Mutations in a nanobody against a gamma-butyrobetaine hydroxylase-like N-terminal domain-containing protein

Target sequence: MSSWPTEIRLSKDRRTLHVSFDDGASHALSAELLRVESPSAEVQGHGPTQKKTEPGKAEVEILSVEPVGHYAVKLTFDDMHDTGIFGWDYLRELGETGEAKMQAYLDALAAQGLSREPLRRR

Starting nanobody sequence: QLQLVESGGGLVQAGGSLRLSCTASGSTRAQGWFRQGPGKEREFVAVIRRKRGIIYYVDSVKGRFTISRDNAKNTLYLQMNSLKSEDTAVYYCAAIDINYSSKKYWGKGTRVTVSS

A model of the two together, with the target as the first chain:
Amino acid sequence: MSSWPTEIRLSKDRRTLHVSFDDGASHALSAELLRVESPSAEVQGHGPTQKKTEPGKAEVEILSVEPVGHYAVKLTFDDMHDTGIFGWDYLRELGETGEAKMQAYLDALAAQGLSREPLRRR
Amino acid sequence: QLQLVESGGGLVQAGGSLRLSCTASGSTRAQGWFRQGPGKEREFVAVIRRKRGIIYYVDSVKGRFTISRDNAKNTLYLQMNSLKSEDTAVYYCAAIDINYSSKKYWGKGTRVTVSS
């Protein structure tokens, strides 16, 4: 049985989503992790081999957290990504495995010669 | 209510260039371009963020398209070089206004046709 969130709170700097569950688990999820692991088809594709390694997201911010029914939230990011629907089980998965997922992402960036650092205008 | 007016679309041969413009009626937190090709869903192309001037591109246009902004004219540009037939689409300007809304505002679109 999936546990239920008791709190979902966006940090003041909009870079951390705090999620607490009714079994006492509590996680601090970075906006970067949530963005690069977004469950949206734009990121995940239509199968496990189609997942995109999107560079340049180290400074992304969450603009809103909107309920979707009683089972998920939709996150809007300041790069205009708003197609990810994050269910409670997935938020817990990200909390439990987030360090491993970030390391895999950083390894994928390095293998492709890409950087997590964003482009900037002058 | 934020209004966005695009211009600069047209017919161009593959390998050619176009520059799209989008003038916003007010201040924006981010402005960007999306496109919708024949029979396809609208897809992200590029965005520029007000905070720190951060820019993102979709992979398929990197190195060919350049997004920029003239803050004095409140106008967003997309310089499109080395155009391919797959770039054929209606290009939409999009923006998120300065007032911490997450709602995207859309222009009417400008058509770009790339002939082979």
């Amino acid at each position: 049985m999936s546990s239920w969130p008791t709190e979902i709170r966006l940090s003041k700097d909009r870079r951390t989503l705090h999620v607490s569950f009714d079994d006492g688990a509590s996680h601090a999820l970075s906006a970067e992790l949530l963005r690069v692991e977004s469950p949206s088809a734009e990121v995940q594709g239509h199968g496990p081999t189609q997942k995109k390694t999107e560079p340049g997201k180290a400074e992304v911010e969450i603009l809103s957290v909107e309920p979707v029914g009683h089972y998920a939230v939709k996150l809007t990011f300041d790069d205009m990504h708003d197609t990810g629907i994050f269910g409670w089980d997935y938020l817990r998965e990200l909390g439990e495995t987030g360090e491993a997922k970030m390391q895999a992402y950083l390894d994928a960036l390095a293998a492709q010669g890409l950087s997590r650092e964003p482009l900037r205008r002058r | 209510q934020l209004q966005l007016v695009e211009s600069g679309g047209g017919l161009v041969q593959a390998g050619g260039s176009l520059r799209l413009s989008c003038t916003a009626s007010g201040s924006t937190r981010a402005q960007g371009w999306f496109r919708q090709g024949p029979g396809k869903e609208r897809e992200f192309v590029a965005v520029i963020r007000r905070k720190r001037g951060i820019i993102y591109y979709v992979d398929s246009v990197k190195g060919r398209f350049t997004i920029s902004r003239d803050n004095a004219k409140n106008t967003l540009y997309l310089q499109m070089n080395s155009l391919k037939s797959e770039d054929t689409a209606v290009y939409y300007c999009a923006a998120i206004d300065i007032n911490y809304s997450s709602k995207k505002y859309w222009g009417k679109g400008t058509r770009v046709t790339v002939s082979s």

The target was a gamma-butyrobetaine hydroxylase-like N-terminal domain-containing protein from Pseudomonadota. Its site combined the hydrophobic L63 and M80, acidic loop residues (E59, E61, D78, D79 and D82), and a C-terminal stretch from P118 to R121. All structures and binding effects described here were predicted rather than measured.

Each variant was made from the best design so far, the incumbent, and compared with it. Numbering is sequential along each chain and follows no antibody scheme. Mutated residues always belong to the binder, and their contact partners to the target.

The first variant combined S to V at position 101 with K to R at position 104. S101 had no steady contact, while K104 lay against target M80 and formed a salt bridge with D82. The variant scored above the starting design and became the incumbent. V101 reached target L63, and R104 kept the lysine's contacts while adding a hydrogen bond to the M80 backbone. Either gain may have outweighed the loss of a hydrogen bond from binder S102 to target E66.

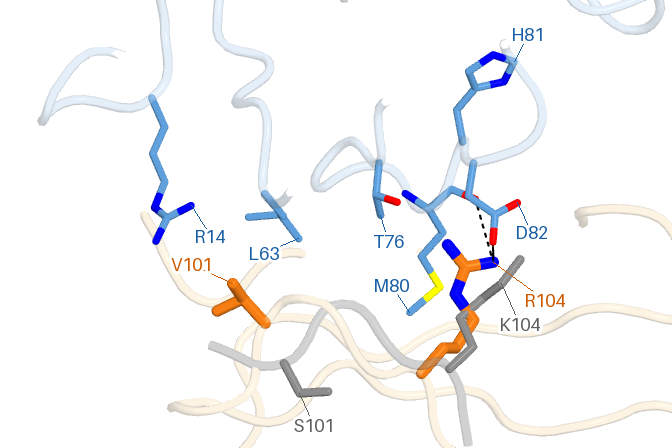
S to V at position 101 and K to R at position 104 near target L63, M80 and D82, with old side chains gray, new ones orange and target residues blue. Dashes in these pictures mark polar contacts in a single prediction; the text follows the consensus of the predictions, so the two can differ.

Next came K to R at position 51 and R to Y at position 104. K51 had paired with target E61, and R104 had engaged M80 and D82. Computed binding went down sharply. R51 kept its salt bridge and Y104 still touched M80 and D82, but neutral tyrosine could not pair with the charge of D82, which was the likelier cost.

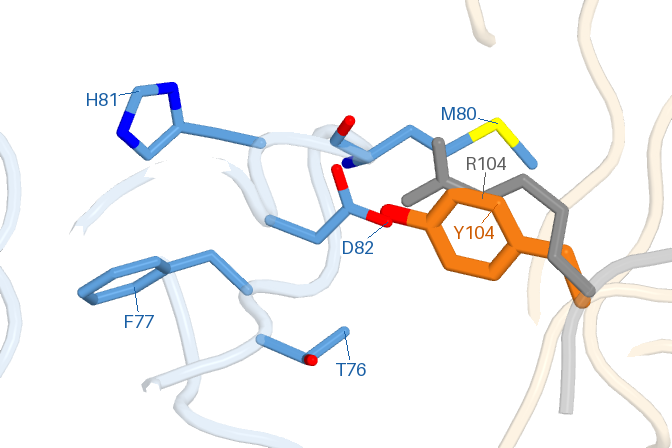
R to Y at position 104, beside target T76, M80 and D82.

I to L at position 48 was paired with R to W at position 52. I48 had rested on target R121, and R52 had formed a salt bridge with E59 near the like charge of R120. This variant scored below the incumbent. L48 retained its contact, whereas W52 only grazed R120 and R121. A bulky ring left with little to bury it may have been unfavorable.

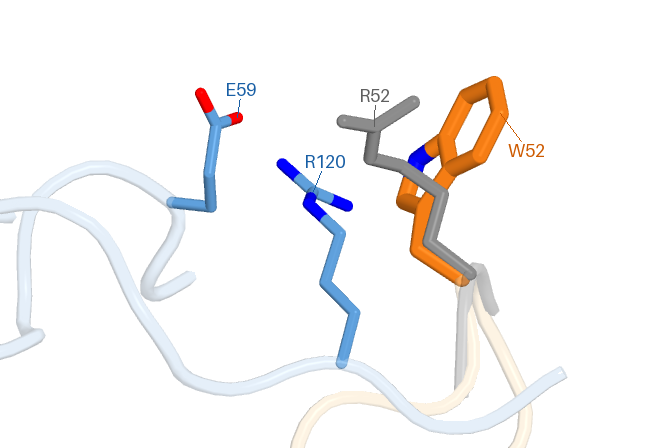
R to W at position 52, with target E59 and R120.

I to Y at position 55 changed a residue that hydrogen-bonded backbone to backbone with target L119 and touched R121. The modelled interface improved, and the mutation was carried forward. Y55 preserved the backbone bond and spread across L119, R120 and R121, suggesting that a broad ring covered this stretch better. Nearby, binder Y56 gained a hydrogen bond to the target G56 backbone, and binder Y57 exchanged its L119 contact for a hydrogen bond to R121.

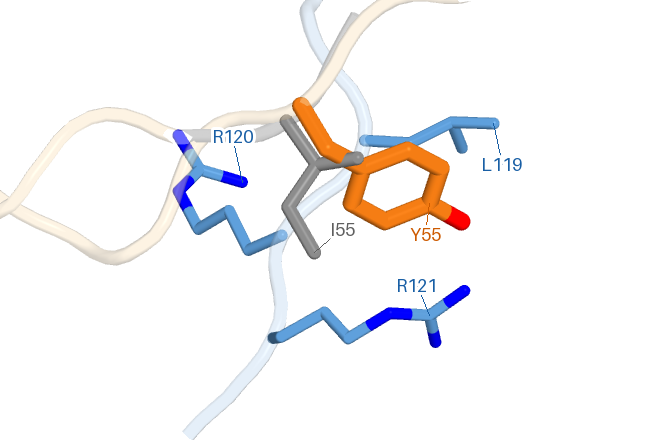
I to Y at position 55, alongside target L119, R120 and R121.

Another variant carried R to H at position 49 and Y to F at position 55. R49 had formed a salt bridge with target D78 and a hydrogen bond to the E59 backbone, while Y55 had covered L119 to R121. By the model, it was far less likely to bind. F55 kept the tyrosine's contacts. H49 bonded to the D78 backbone but made no salt bridge, and binder K51 lost its bridge to E61, pointing to lost charge pairing as the cause.

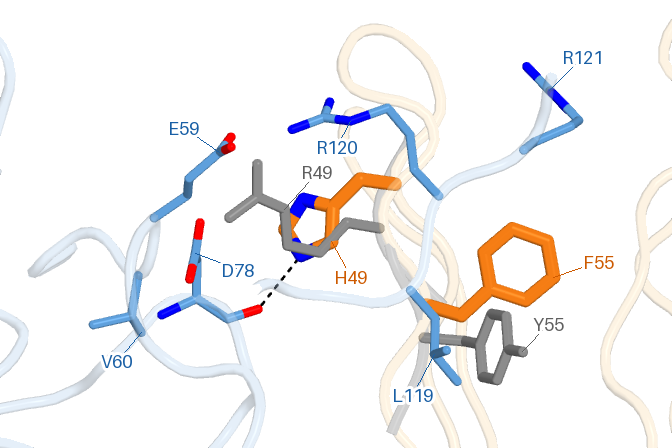
R to H at position 49 and Y to F at position 55, with target E59, D78 and L119 to R121.

Q to L at position 31 altered a residue that only brushed target M80. Computed binding was essentially unchanged, and the incumbent stayed. L31 was equally peripheral, so its hydrophobic side chain probably had little to gain.

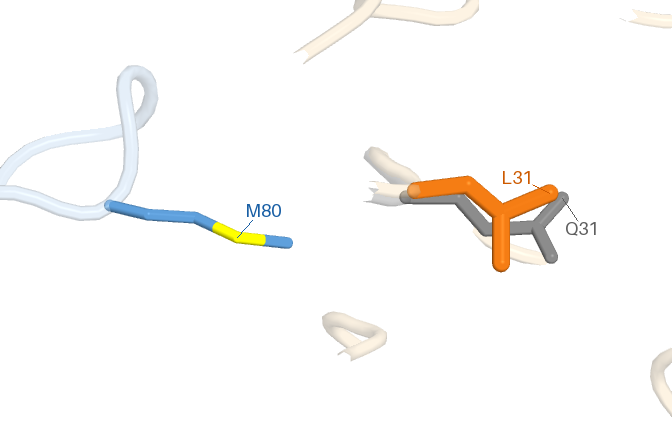
Q to L at position 31, near target M80.

G to W at position 32 and G to W at position 53 were made together. G32 had slight contact with target M80, and G53 shared a backbone hydrogen bond with R121. The variant scored far below the incumbent. No reliable pose emerged, so contacts could not explain the result. Either tryptophan might have crowded its neighbors or disfavored a backbone shape that glycine allowed.

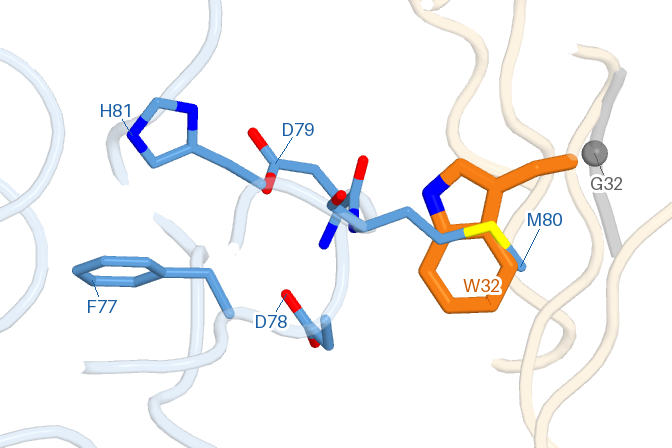
G to W at position 32, laid onto the earlier design's pose near target F77 to H81.

The next pair was I to V at position 48 and Y to R at position 56. I48 had touched target R121, while Y56 had lain against G56, K57 and D79 and hydrogen-bonded to the G56 backbone. The modelled interface deteriorated severely. V48 made no steady contact, and R56 sat near the positive target residues R35 and K57. Lost packing and charge repulsion probably both contributed.

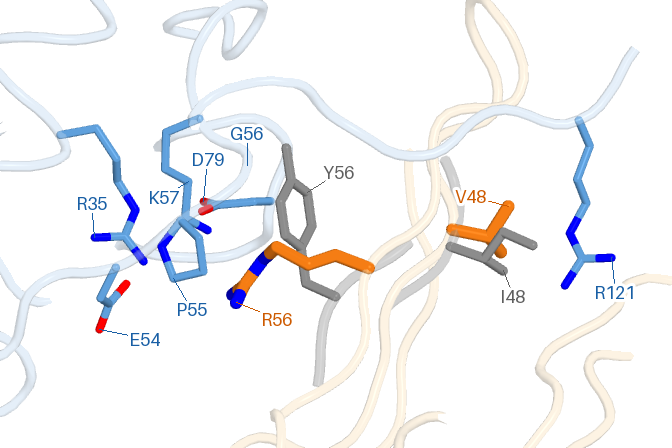
I to V at position 48 and Y to R at position 56, with target R35, K57, D79 and R121.

Y to E at position 56 then replaced the same tyrosine alone, amid target G56, K57 and D79. Computed binding fell steeply. E56 formed a salt bridge with K57, but it lost the G56 contacts and approached the negative D79. With target charges of both signs nearby, this spot seemed to suit a neutral aromatic residue better than either charge.

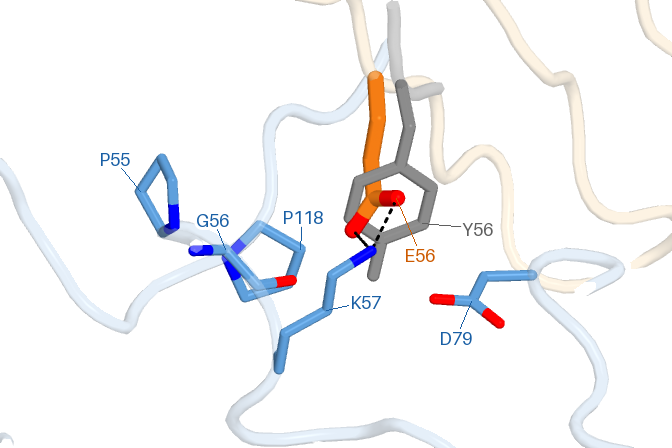
Y to E at position 56, among target G56, K57 and D79.

A to M at position 30 accompanied Y to G at position 56. A30 had skimmed target D78 and M80, and Y56 had bridged G56, K57 and D79. The model made this variant much less likely to bind and could not place it with confidence. Removal of the tyrosine ring was a plausible cause, although the methionine's effect was not separated.

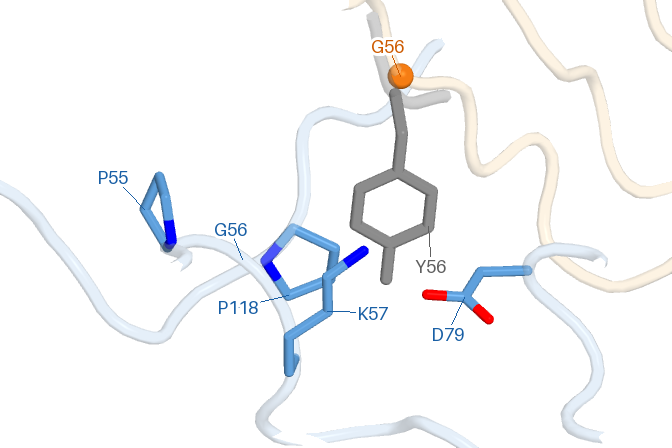
Y to G at position 56, with target G56, K57 and D79.

A to N at position 30 was combined with Y to T at position 55. A30 had been at the fringe of target D78 and M80, and Y55 had lain along L119 to R121. The result scored well below the incumbent, a large drop. Its pose was too uncertain to assign contacts, but threonine may have been too small to cover the C-terminal stretch.

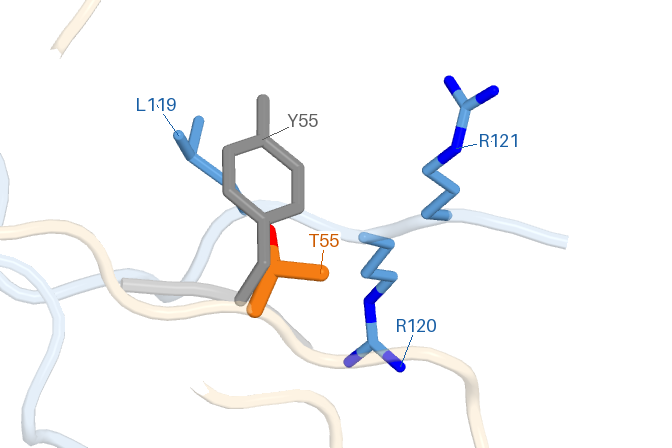
Y to T at position 55, with target L119, R120 and R121.

R to K at position 49 came with R to S at position 52. R49 had engaged target D78 and the E59 backbone, and R52 had paired with E59 while lying against the positive R120. Computed binding went up, and both mutations entered the incumbent. K49 kept the D78 salt bridge, S52 made only glancing contact, and binder I54 now reached R120. Relief of repulsion without added bulk may have outweighed the lost salt bridges at binder positions 51 and 52, though neither mutation was tested alone.

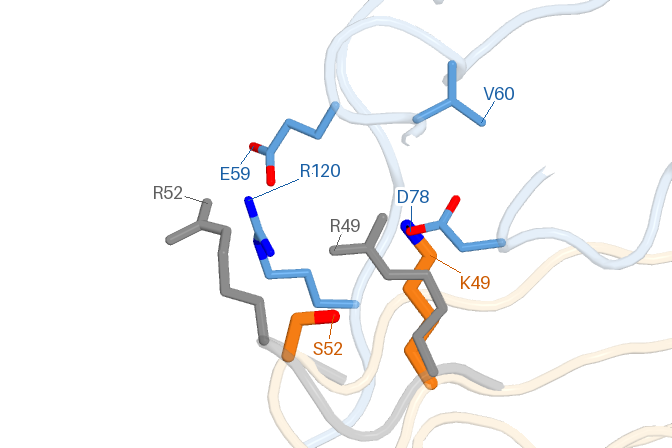
R to K at position 49 and R to S at position 52, near target E59, D78 and R120.

Y to T at position 55 was also tried with I to V at position 96. Y55 had covered target L119 to R121, and I96 had spanned L63 and M80. The modelled interface deteriorated greatly. T55 held only the backbone bond to L119, V96 no longer reached M80, and binder Y57 lost its hydrogen bond to R121. The smaller side chains apparently left both patches underpacked.

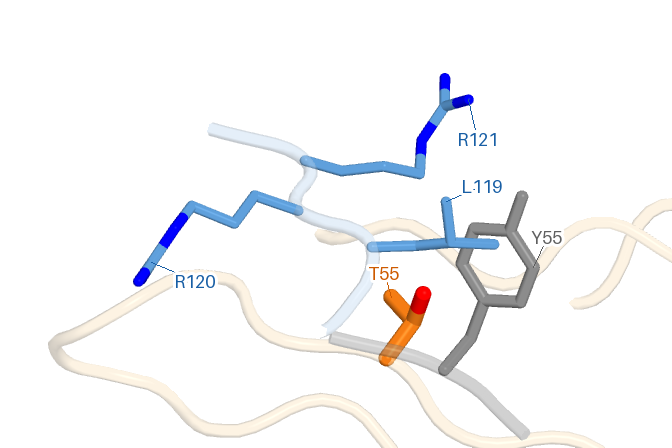
Y to T at position 55, beside target L119 to R121.

The following variant made R to N at position 29 and I to V at position 54. R29 had formed a salt bridge with target E61 near the positive R14, and I54 had touched E59, P118 and R120. It scored below the incumbent. N29 had no stable partner and V54 fell short of E59, and either loss could have been responsible.

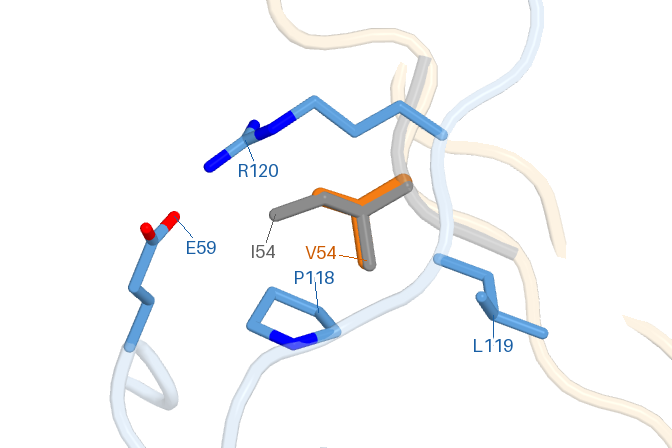
I to V at position 54, with target E59, P118 and R120.

I to L at position 54 was joined by A to I at position 94. I54 had contacted target E59, P118 and R120, and A94 had sat against M80. Binding became far less likely, by the model. L54 kept the same partners, but I94 lost M80 and binder Y56 lost its hold on target G56. The larger residue at 94 may have shifted the fit, although the leucine could not be ruled out.

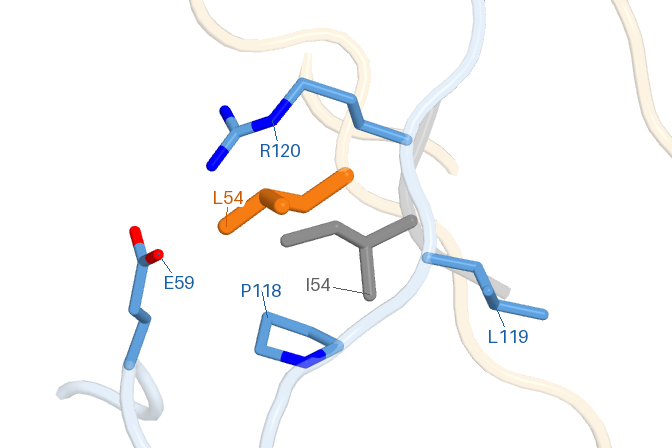
I to L at position 54, near target E59, P118 and R120.

Y to P at position 56 was introduced with A to V at position 95. Y56 had rested on target G56, K57 and D79, whereas A95 had scarcely met M80. Computed binding went down by a wide margin, and no dependable pose was obtained. Proline could have both removed the aromatic contact and distorted the binder's backbone, while the valine's share remained unknown.

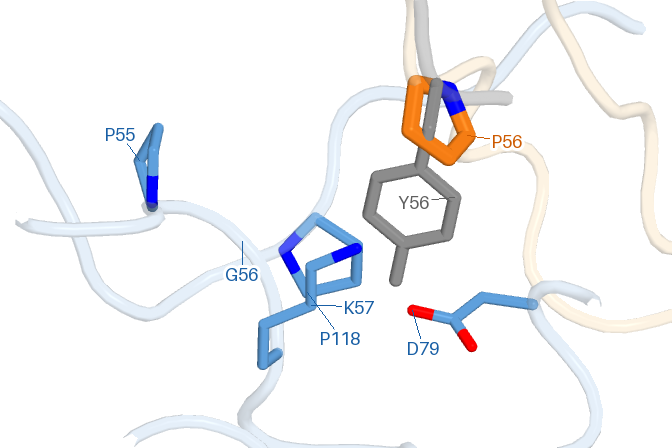
Y to P at position 56, laid onto the earlier design's pose near target G56, K57 and D79.

G to W at position 32 was next combined with I to V at position 54. G32 had bordered target M80, and I54 had met E59, P118 and R120. The variant scored far below the incumbent. W32 contacted L63 and M80 and hydrogen-bonded to the D78 backbone. However, binder V47 lost D79 and M80, binder I48 lost R121, and V54 lost E59. The tryptophan may have won its contacts by displacing others.

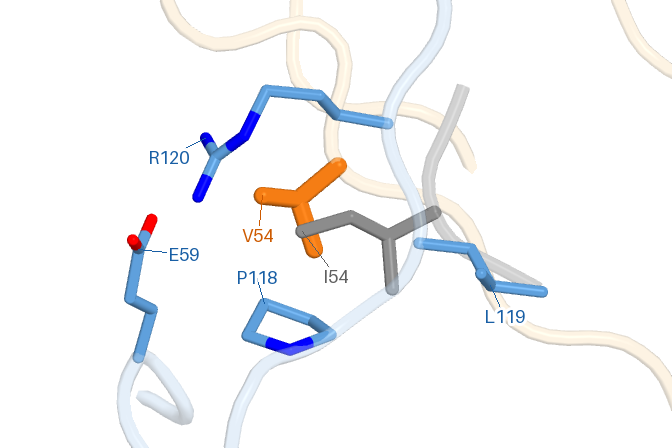
I to V at position 54, beside target E59 and P118 to R120.

V to E at position 101 replaced a residue that leaned on target L63. The modelled interface deteriorated. E101 formed a salt bridge with target R14 but left L63, and binder R29 lost its bridge to E61. The new ion pair apparently did not repay those losses.

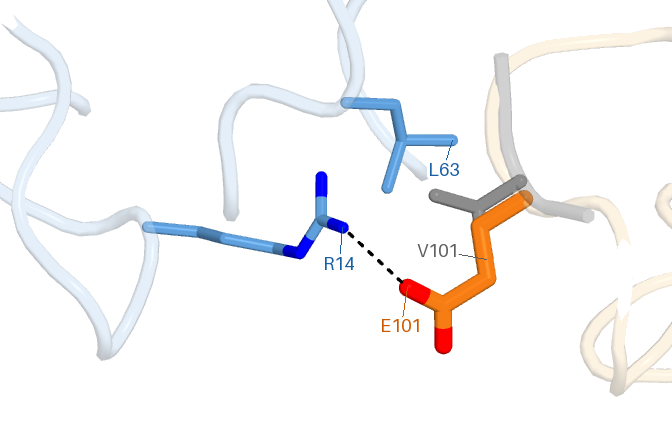
V to E at position 101, with target R14 and L63.

I to W at position 54 was paired with V to Y at position 101. I54 had touched target E59, P118 and R120, and V101 had touched L63. Computed binding dropped sharply. Both rings kept those partners, and Y101 added R14, so the contacts did not explain the decline.

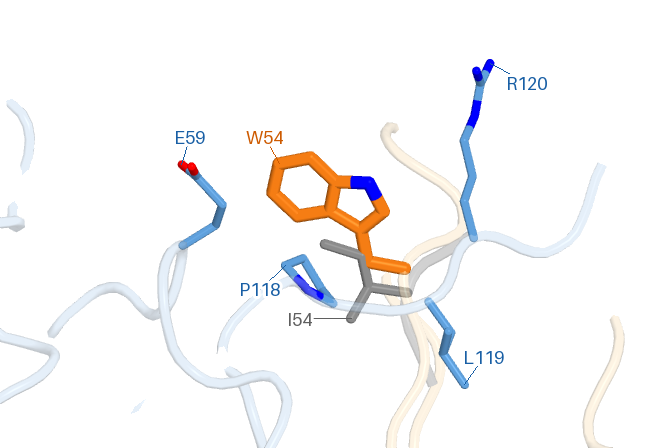
I to W at position 54, among target E59, P118 and R120.

The best design overall scored far above the start and had a confidently predicted interface. It carried R to K at position 49, R to S at position 52, I to Y at position 55, S to V at position 101 and K to R at position 104.

Final nanobody sequence: QLQLVESGGGLVQAGGSLRLSCTASGSTRAQGWFRQGPGKEREFVAVIKRKSGIYYYVDSVKGRFTISRDNAKNTLYLQMNSLKSEDTAVYYCAAIDINYVSKRYWGKGTRVTVSS

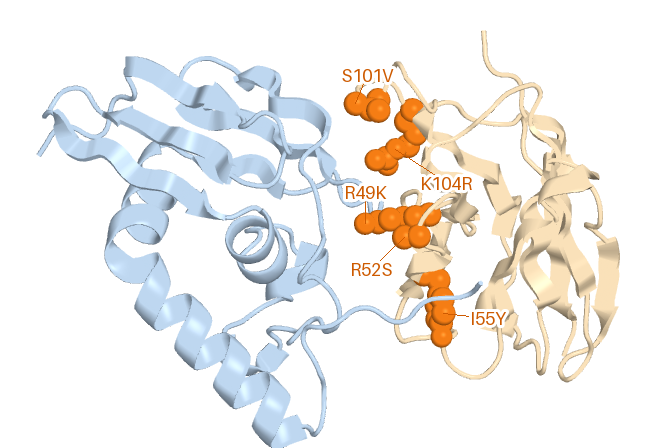
The final complex, with the target pale blue, the binder pale orange and side chains that differ from the start as orange spheres.

The predictions favored a binder that covered target L63 and M80 with closely fitted hydrophobic residues, namely F34, V47, A94, I96 and V101. They also favored positive side chains opposite the neighboring aspartates, with binder K49 facing D78 and R104 facing D82. Along the target's C-terminal stretch, the preferred arrangement had backbone hydrogen bonds from binder positions 53 and 55, isoleucine at 54 and tyrosine at 55, the only gain traced to a single mutation. Tyrosine was also preferred at binder position 56, between target K57 and D79, where every variant that replaced it scored far lower.

The predictions argued against glutamate at binder positions 56 and 101, even though each made a new salt bridge. Less certainly, because the mutations came in pairs, they favored a small neutral residue at 52 and disfavored added bulk at 32, 53, 54 and 94, smaller side chains at 54, 55 and 96, and loss of positive charge at 29, 49 and 104.